Target, a DUF302 domain-containing protein from Desulfovibrionaceae (possibly one domain of it): MDTREIVQIPCSADTLAVWKAFLSALSDSNMSVFAVFDHKQNAEDAGLTMPETKVVVFGNPAAGTPLMNQAPTLALELPLKVLVRETRSGCEIVYTPFSVTAARHGLSAGHAAPNAPDTQDTTAIAQAIDAVDRLLAGLVQQACGSAITR

Starting design, a 73-residue minibinder: SRSSLTEDLAFIIYLEVRKLVREMKEKGWSEEEQRRAALRLYRELKRRFGLRGEVLKEHRRIFERLYRSFMAQ

Structure prediction before any mutation:
């Protein structure tokens, strides 16, 4: 059984170019950036070395707040995170699908709780989870496509 | 000495200011609305990234320069 929960999308472009294209895609998509982590810089500050490895933390409070109100432990996982890392063939963009994350916290796209008091609210949550996964996939495709044509 | 993180933050500020100024010009905001929106964006960026001390001063200068530059276009 394949238990892999991480999506890894190879991109035949320079890691820094993909990184900047991803940040640009976030700006175009009404997403706010809350943090960036430069693991290579952190390693160098400790006297170590590693390939380019950058994480951006981003989201939209308007979308995230209703989900956290429904499943408060999602605050451990939100805002969303994407990794852009150097590989031999260029880079890869890595993320955990939000449907996977949400399921760990008791939210599931396409399943209603047995005693759900309002199926309209359950459907809206499922649609929101699917929308986040479509957003993630779209951002990755846009960033890689833009970086390749540069 | 600058770090890769400082460069990433400068690029994020660039994207945010560009987006805000484009919206201001598209919507034809008054000078007062423009000033309030710019101040609100700066305060939000300061809070998001926990900017303090020398890092805060550097990124404030970057923000102001970029804002002035985009407004002049």

The site combined a target helix carrying W19, K20, L23, S24 and S27 with a strand carrying S32 through D38. On the binder's first helix, F11 and L15 lay against the target helix, I12 met target V33, and D8 paired with target K54. R48 and F49, on the binder's second helix, covered the strand, while its N-terminal loop reached target V36, D38 and Q41. All structures and binding effects here came from calculation, not experiment. Each step was made on the best design so far, the incumbent.

Step 1, L15→F + K19→L + F49→L, made predicted binding much weaker. Binder L15 had rested on target L23, S24 and S27, while K19, a turn further along, had only grazed target S27 and N30. Binder F49 had covered target V33, F34 and A35. The variant could not be placed reliably, so crowding at the helix and poorer coverage of the strand were only possible explanations.

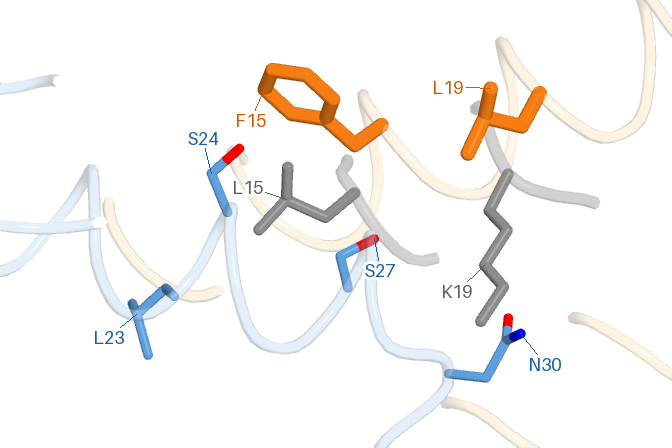
L15→F and K19→L beside target L23, S24, S27 and N30, with old side chains gray, new ones orange and target residues blue. Dashes in these pictures mark polar contacts in a single prediction; the text follows the consensus of the predictions, so the two can differ.

Step 2, K19→L + R48→S + F49→V, was predicted to be strongly deleterious. Binder R48 had hydrogen-bonded to target S32 and the V33 backbone and leaned on target F34. Shortening it together with its neighbor F49 probably removed much of the second helix's hold on the strand, although no dependable complex emerged to show this.

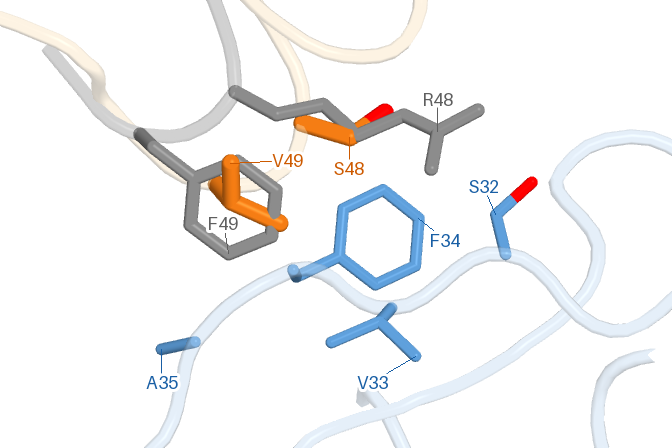
R48→S and F49→V with target S32, V33, F34 and A35.

In step 3, L5→F + F11→Y + R48→M ranked far worse. The new aromatics kept their predecessors' partners, target V36 for position 5 and target K20 and L23 for position 11. Methionine, whose side chain cannot donate hydrogen bonds, only skimmed the strand, and binder F49 lost target A35. A new hydrogen bond from binder E16 to target S27 did not compensate. The contacts pointed toward position 48, but its share was not isolated.

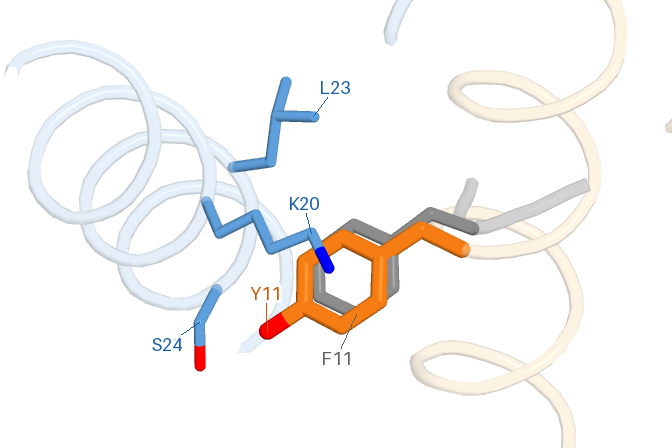
F11→Y next to target K20, L23 and S24.

With D8→N + K19→Q + R48→K in step 4, the modelled interaction got much weaker. Binder N8 hydrogen-bonded to target W19 and D38 but lacked the salt bridge to target K54. Binder K48 still reached the target's V33 backbone and F34, though no longer S32, and binder L5 left target V36. Binder Q19 gained a hydrogen bond to target N30 and binder R18 a salt bridge to target D28, yet the losses apparently mattered more.

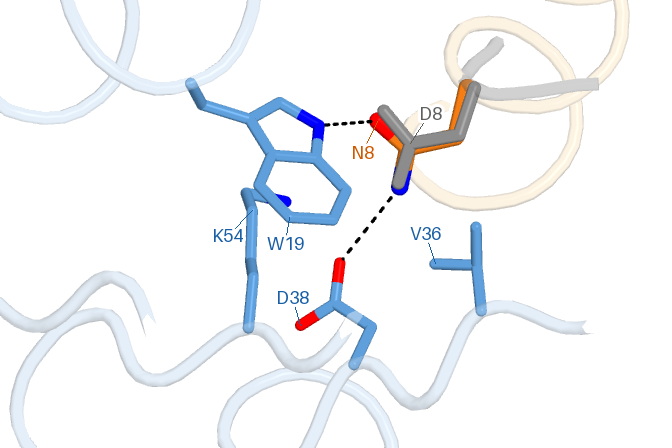
D8→N among target W19, V36, D38 and K54.

Step 5 was R48→S alone, and it ranked worse. Serine made only glancing contact with target V33 and F34, without arginine's hydrogen bonds. In the binder's loop, L5 lost target V36 while the S1 backbone bonded to target Q41. The result suggested that arginine's long reach and hydrogen-bonding tip were useful along the strand.

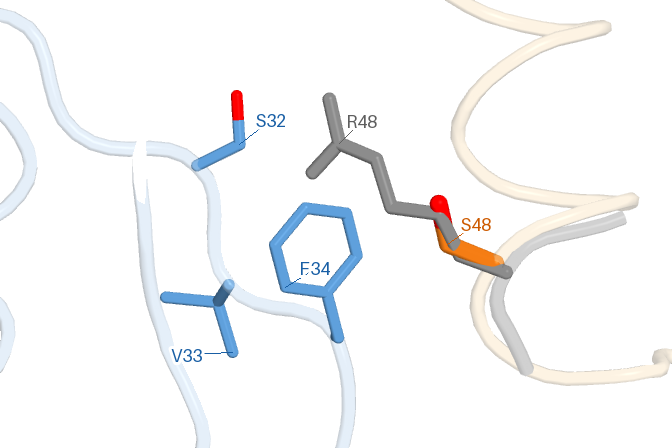
R48→S alongside target S32, V33 and F34.

Predicted binding was far weaker after step 6, F11→M + L15→I + F49→G. Binder F11 had laid its ring against target K20 and L23, next to the patch under binder L15. These changes removed both interface phenylalanines and put a β-branched residue and a glycine into helices. With no trustworthy binding mode, lost packing could not be separated from destabilized helices.

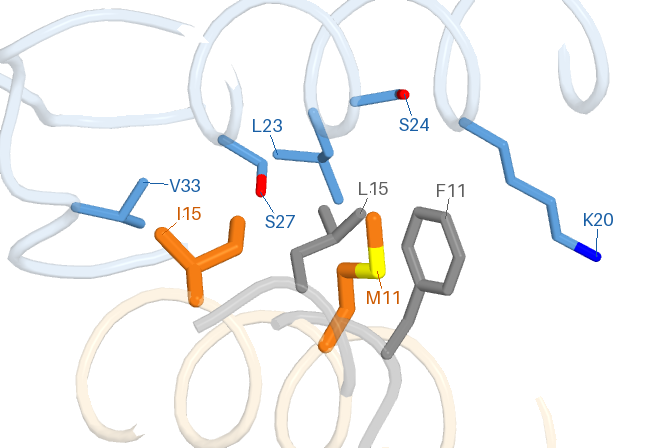
L15→I and F11→M with target K20, L23, S24, S27 and V33.

Step 7, D8→Y, was predicted to be highly deleterious. The binder's aspartate had nestled against target W19 and V36, hydrogen-bonding to the tryptophan and pairing with target K54. Tyrosine is uncharged and much larger, so it plausibly suited neither the charge nor the space, but its own position remained uncertain.

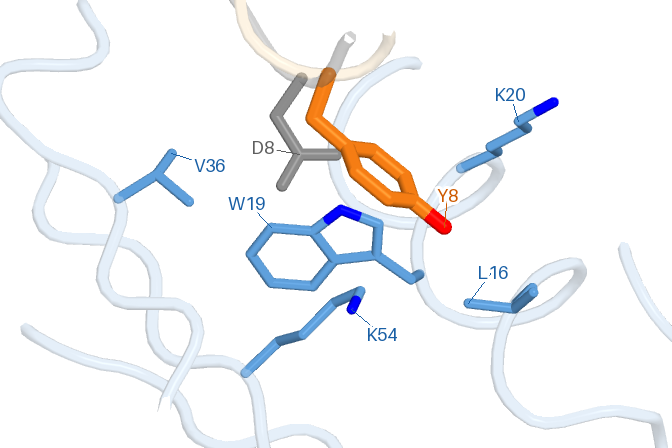
D8→Y near target L16, W19, K20, V36 and K54.

D8→N on its own, in step 8, gave weaker predicted binding. Asparagine kept the hydrogen bond to target W19 and the contact with target V36, and it replaced a like-charge encounter with target D38 by a hydrogen bond. What it gave up was the salt bridge to target K54. Since the two side chains are almost the same size, the charge pair seemed worth more than relief from the nearby repulsion.

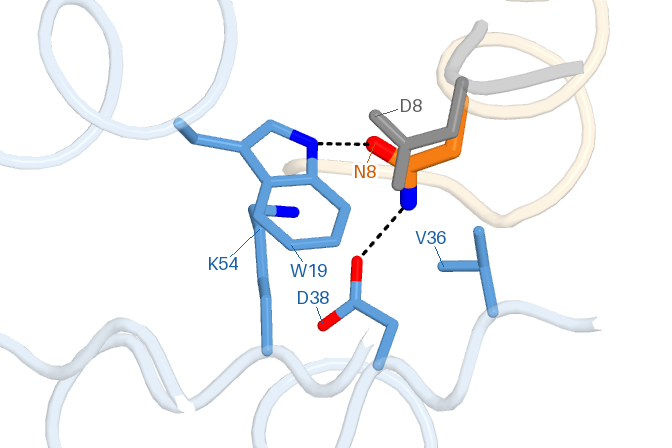
D8→N with target W19, V36, D38 and K54 around it.

Step 9, S4→A + F11→A + L15→M, ranked much worse than the incumbent. Alanine at binder position 4 lacked the hydroxyl for bonding to target D38, and at position 11 it offered only a methyl group where a ring had met target K20 and L23. Methionine kept position 15 hydrophobic but more flexible. The complex was too uncertain to apportion blame.

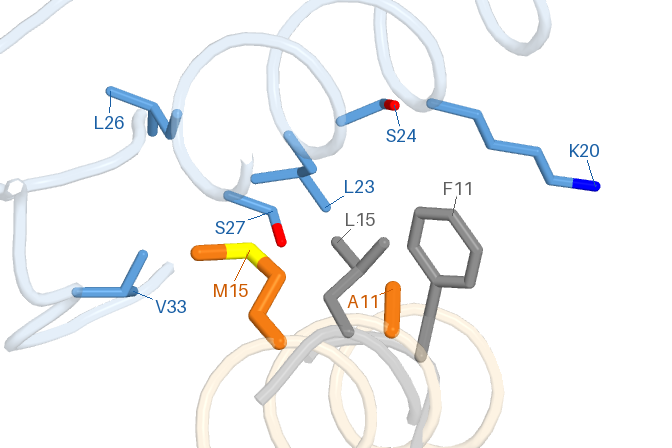
L15→M and F11→A by target K20, L23, S24, L26, S27 and V33.

In step 10, D8→W made the modelled interaction far weaker. The new tryptophan touched target V36 but kept none of aspartate's interactions with target W19 and K54. Binder S4, L5 and F49 also lost target D38, V36 and A35, respectively, as though the bulky ring had disturbed the fit well beyond its own position.

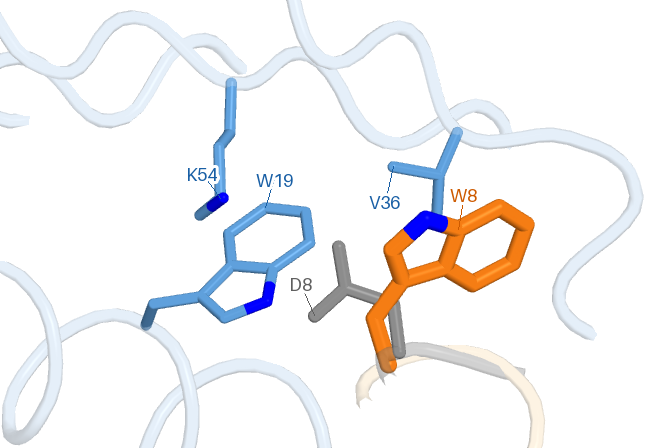
D8→W beside target W19, V36 and K54.

Step 11 combined L5→E + D8→M + R48→Y and was predicted to be strongly deleterious. Binder L5, formerly against target V36, became an acid, position 8 lost the charge that had paired with target K54, and a rigid ring replaced the arginine along the strand. Any of these could have hurt, and the prediction gave no reliable new contacts.

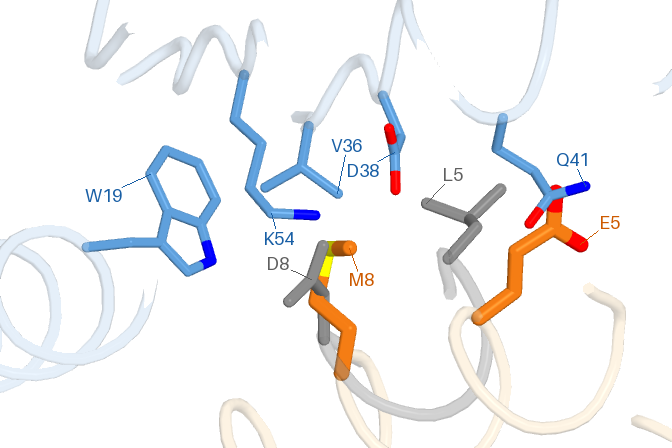
D8→M and L5→E with target W19, V36, D38, Q41 and K54.

Step 12, the single change F11→G, left predicted binding much weaker. The binder no longer had a well-defined placement. Glycine has no side chain to cover target L23 or the aliphatic stem of target K20, and it also favors helices poorly. Position 11 therefore appeared important, whether through packing, helix stability or both.

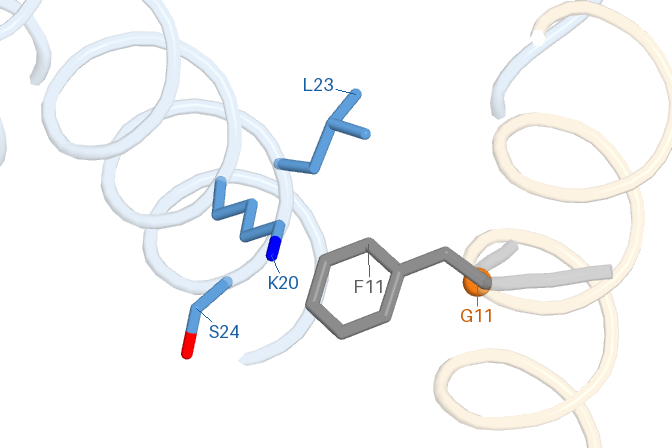
F11→G opposite target K20, L23 and S24.

S3→I + D8→R + R48→H, in step 13, ranked far worse. Binder S3 had touched target Q41 at the edge of the site. Arginine at binder position 8 would have faced target K54 with a like charge, and histidine at 48 would have had less reach toward the strand. Both ideas rested on chemistry alone, since the variant's binding mode was unresolved.

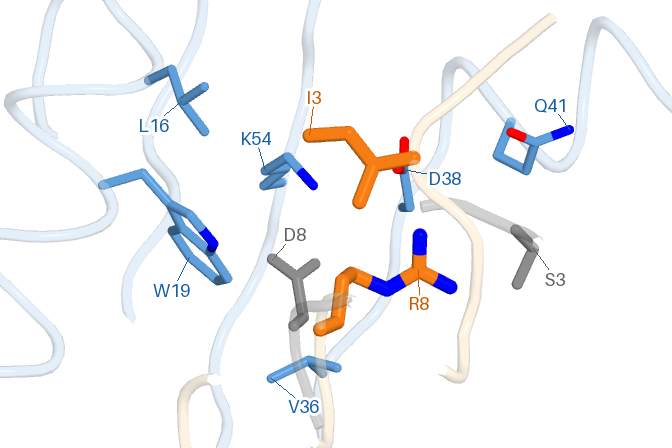
D8→R and S3→I, overlaid on the incumbent's pose, with target L16, W19, V36, D38, Q41 and K54.

The modelled interaction got weaker with F49→Y in step 14. Tyrosine stayed on target V33 and F34 and added a hydrogen bond to the V33 backbone, but it lost target A35. Binder L5 again left target V36 as the binder's S1 backbone found target Q41. The added bond may not have repaid the cost of fitting a hydroxyl into a largely nonpolar contact.

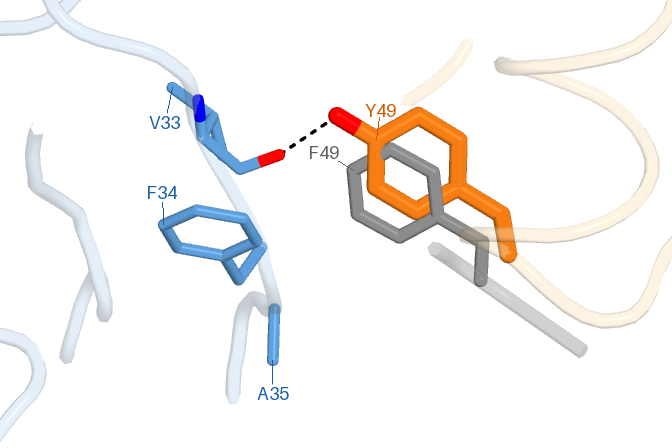
F49→Y against target V33, F34 and A35.

Step 15, Y42→H, was predicted to be beneficial, and the variant became the incumbent. Neither residue at this position on the binder's second helix made a persistent target contact, and binder S4 and L5 lost target D38 and V36. In the new model, binder K19 hydrogen-bonded to target N30 and the S27 backbone, while binder R48 and F49 centered on target V33 and F34. An indirect effect on how the helices sat was possible, but the contacts did not explain the gain.

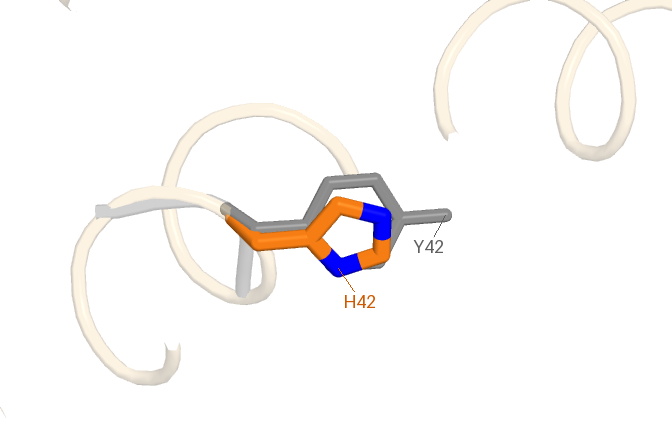
Y42→H, with no target residue near enough to be drawn.

Step 16 added I12→P + R48→N + F49→I to the H42 design, and predicted binding was much weaker. Binder I12 had rested on target V33, and proline there would be expected to distort the first helix. The other changes removed the arginine bonded to the target's V33 backbone and the ring covering target V33 and F34. No credible arrangement was obtained to distinguish these effects.

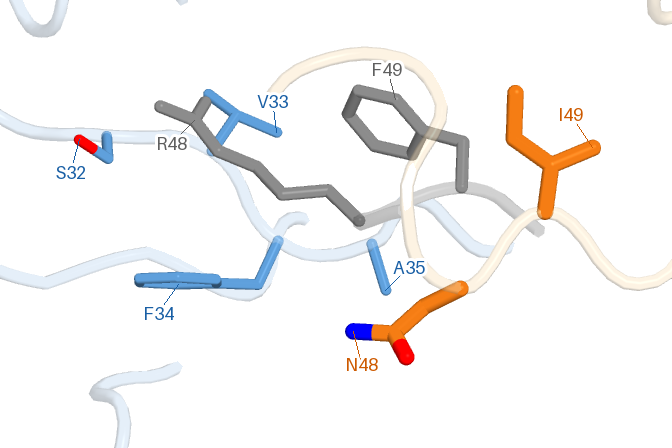
R48→N and F49→I, overlaid on the incumbent's pose, with target S32, V33, F34 and A35.

Step 17, A10→K + K19→R + L39→A, gave stronger predicted binding, and all three changes joined H42 in the incumbent. Binder R19 kept lysine's hydrogen bond to the target's S27 backbone, exchanged the bond to target N30 for one to the M31 backbone, and lay against target S27 and N30. A guanidinium group is well suited to bridging backbone carbonyls where a helix ends. Binder positions 10 and 39 had no lasting target contact before or after, so arginine was the most visible explanation, though it was never tested alone.

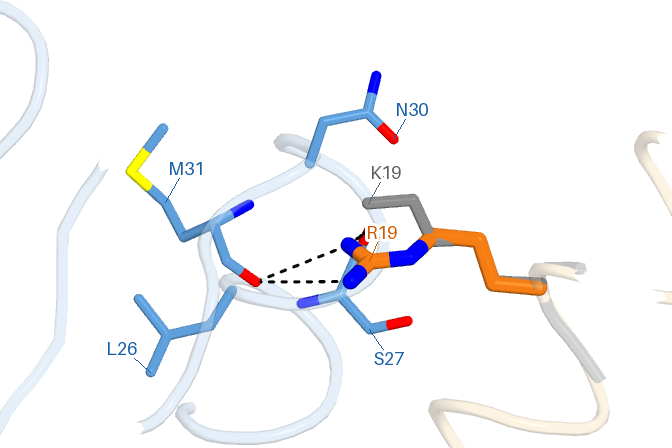
K19→R near target L26, S27, N30 and M31.

In step 18, R2→Y + L15→F + R48→L ranked much worse than this incumbent. Binder R2 had only brushed target Q41 and D45, making the other changes likelier causes. Phenylalanine may have fitted poorly over target L23, S24 and S27, and a leucine side chain could not hydrogen-bond to the target's V33 backbone. The variant's placement was too doubtful to check either idea.

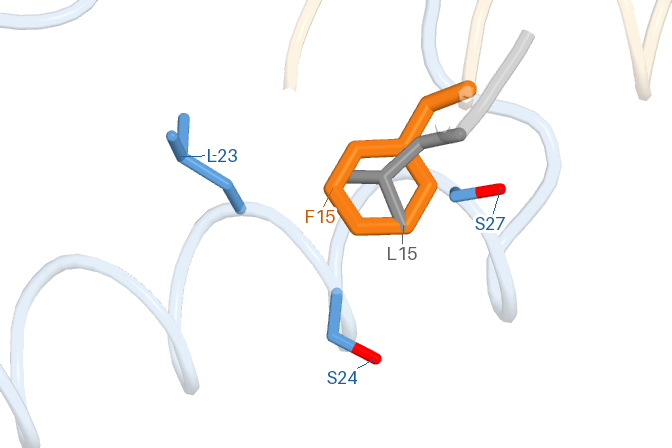
L15→F over target L23, S24 and S27.

Step 19, F11→L + E16→L + R19→M, was predicted to be highly deleterious. It shrank the binder side chain on target K20 and L23, removed an acid that had just reached target V33, and took away the group bonded to the target's S27 and M31 backbone. Nonpolar replacements apparently could not stand in for these residues, although there was no dependable complex to inspect.

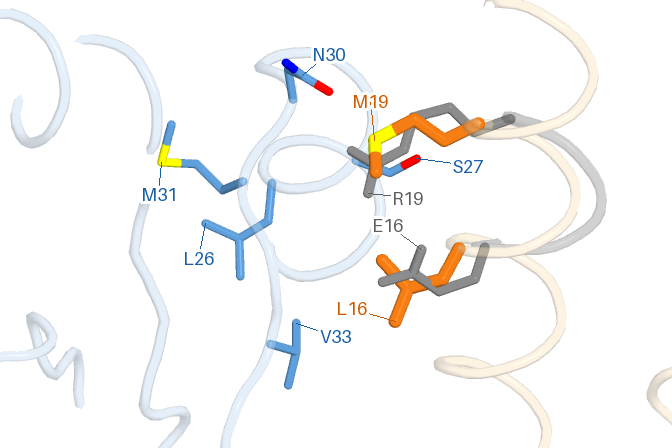
R19→M and E16→L with target L26, S27, N30, M31 and V33.

The best design overall was the one from step 17, carrying A10→K + K19→R + L39→A + Y42→H. It ranked far better than the starting design, and its interface was predicted with confidence.

Final sequence: SRSSLTEDLKFIIYLEVRRLVREMKEKGWSEEEQRRAAARLHRELKRRFGLRGEVLKEHRRIFERLYRSFMAQ

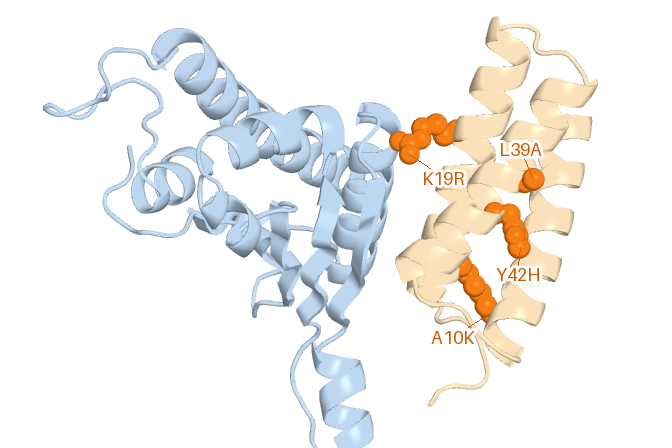
The whole final complex, with the target pale blue, the binder pale orange and side chains that differ from the start as orange spheres.

For this target, the predictions favored a hydrophobic center flanked by specific polar contacts. Binder F11 and L15 covered the target helix around L23, while binder I12 and F49 met the strand at target V33, with F49 also on target F34. Single changes supported phenylalanine over glycine at 11 and over tyrosine at 49. The case for aliphatic side chains at 12 and 15 rested on their contacts and on combined changes.

Around that center, the predictions favored a small acid at binder position 8, facing target W19 and K54, and arginine at 48, reaching the target's V33 backbone. Less certainly, they favored arginine at 19, for the backbone of target S27 and M31. The contacts of binder S4 and L5 appeared dispensable, and H42 helped without a steady contact of its own. The things to avoid were neutral or bulky residues at 8, stripping away the interface rings, shortening R48, and probably glycine or proline in the contacting helices. An extra hydrogen bond was not favored when it came at the cost of the salt bridge to target K54 or of a nonpolar ring at binder position 49.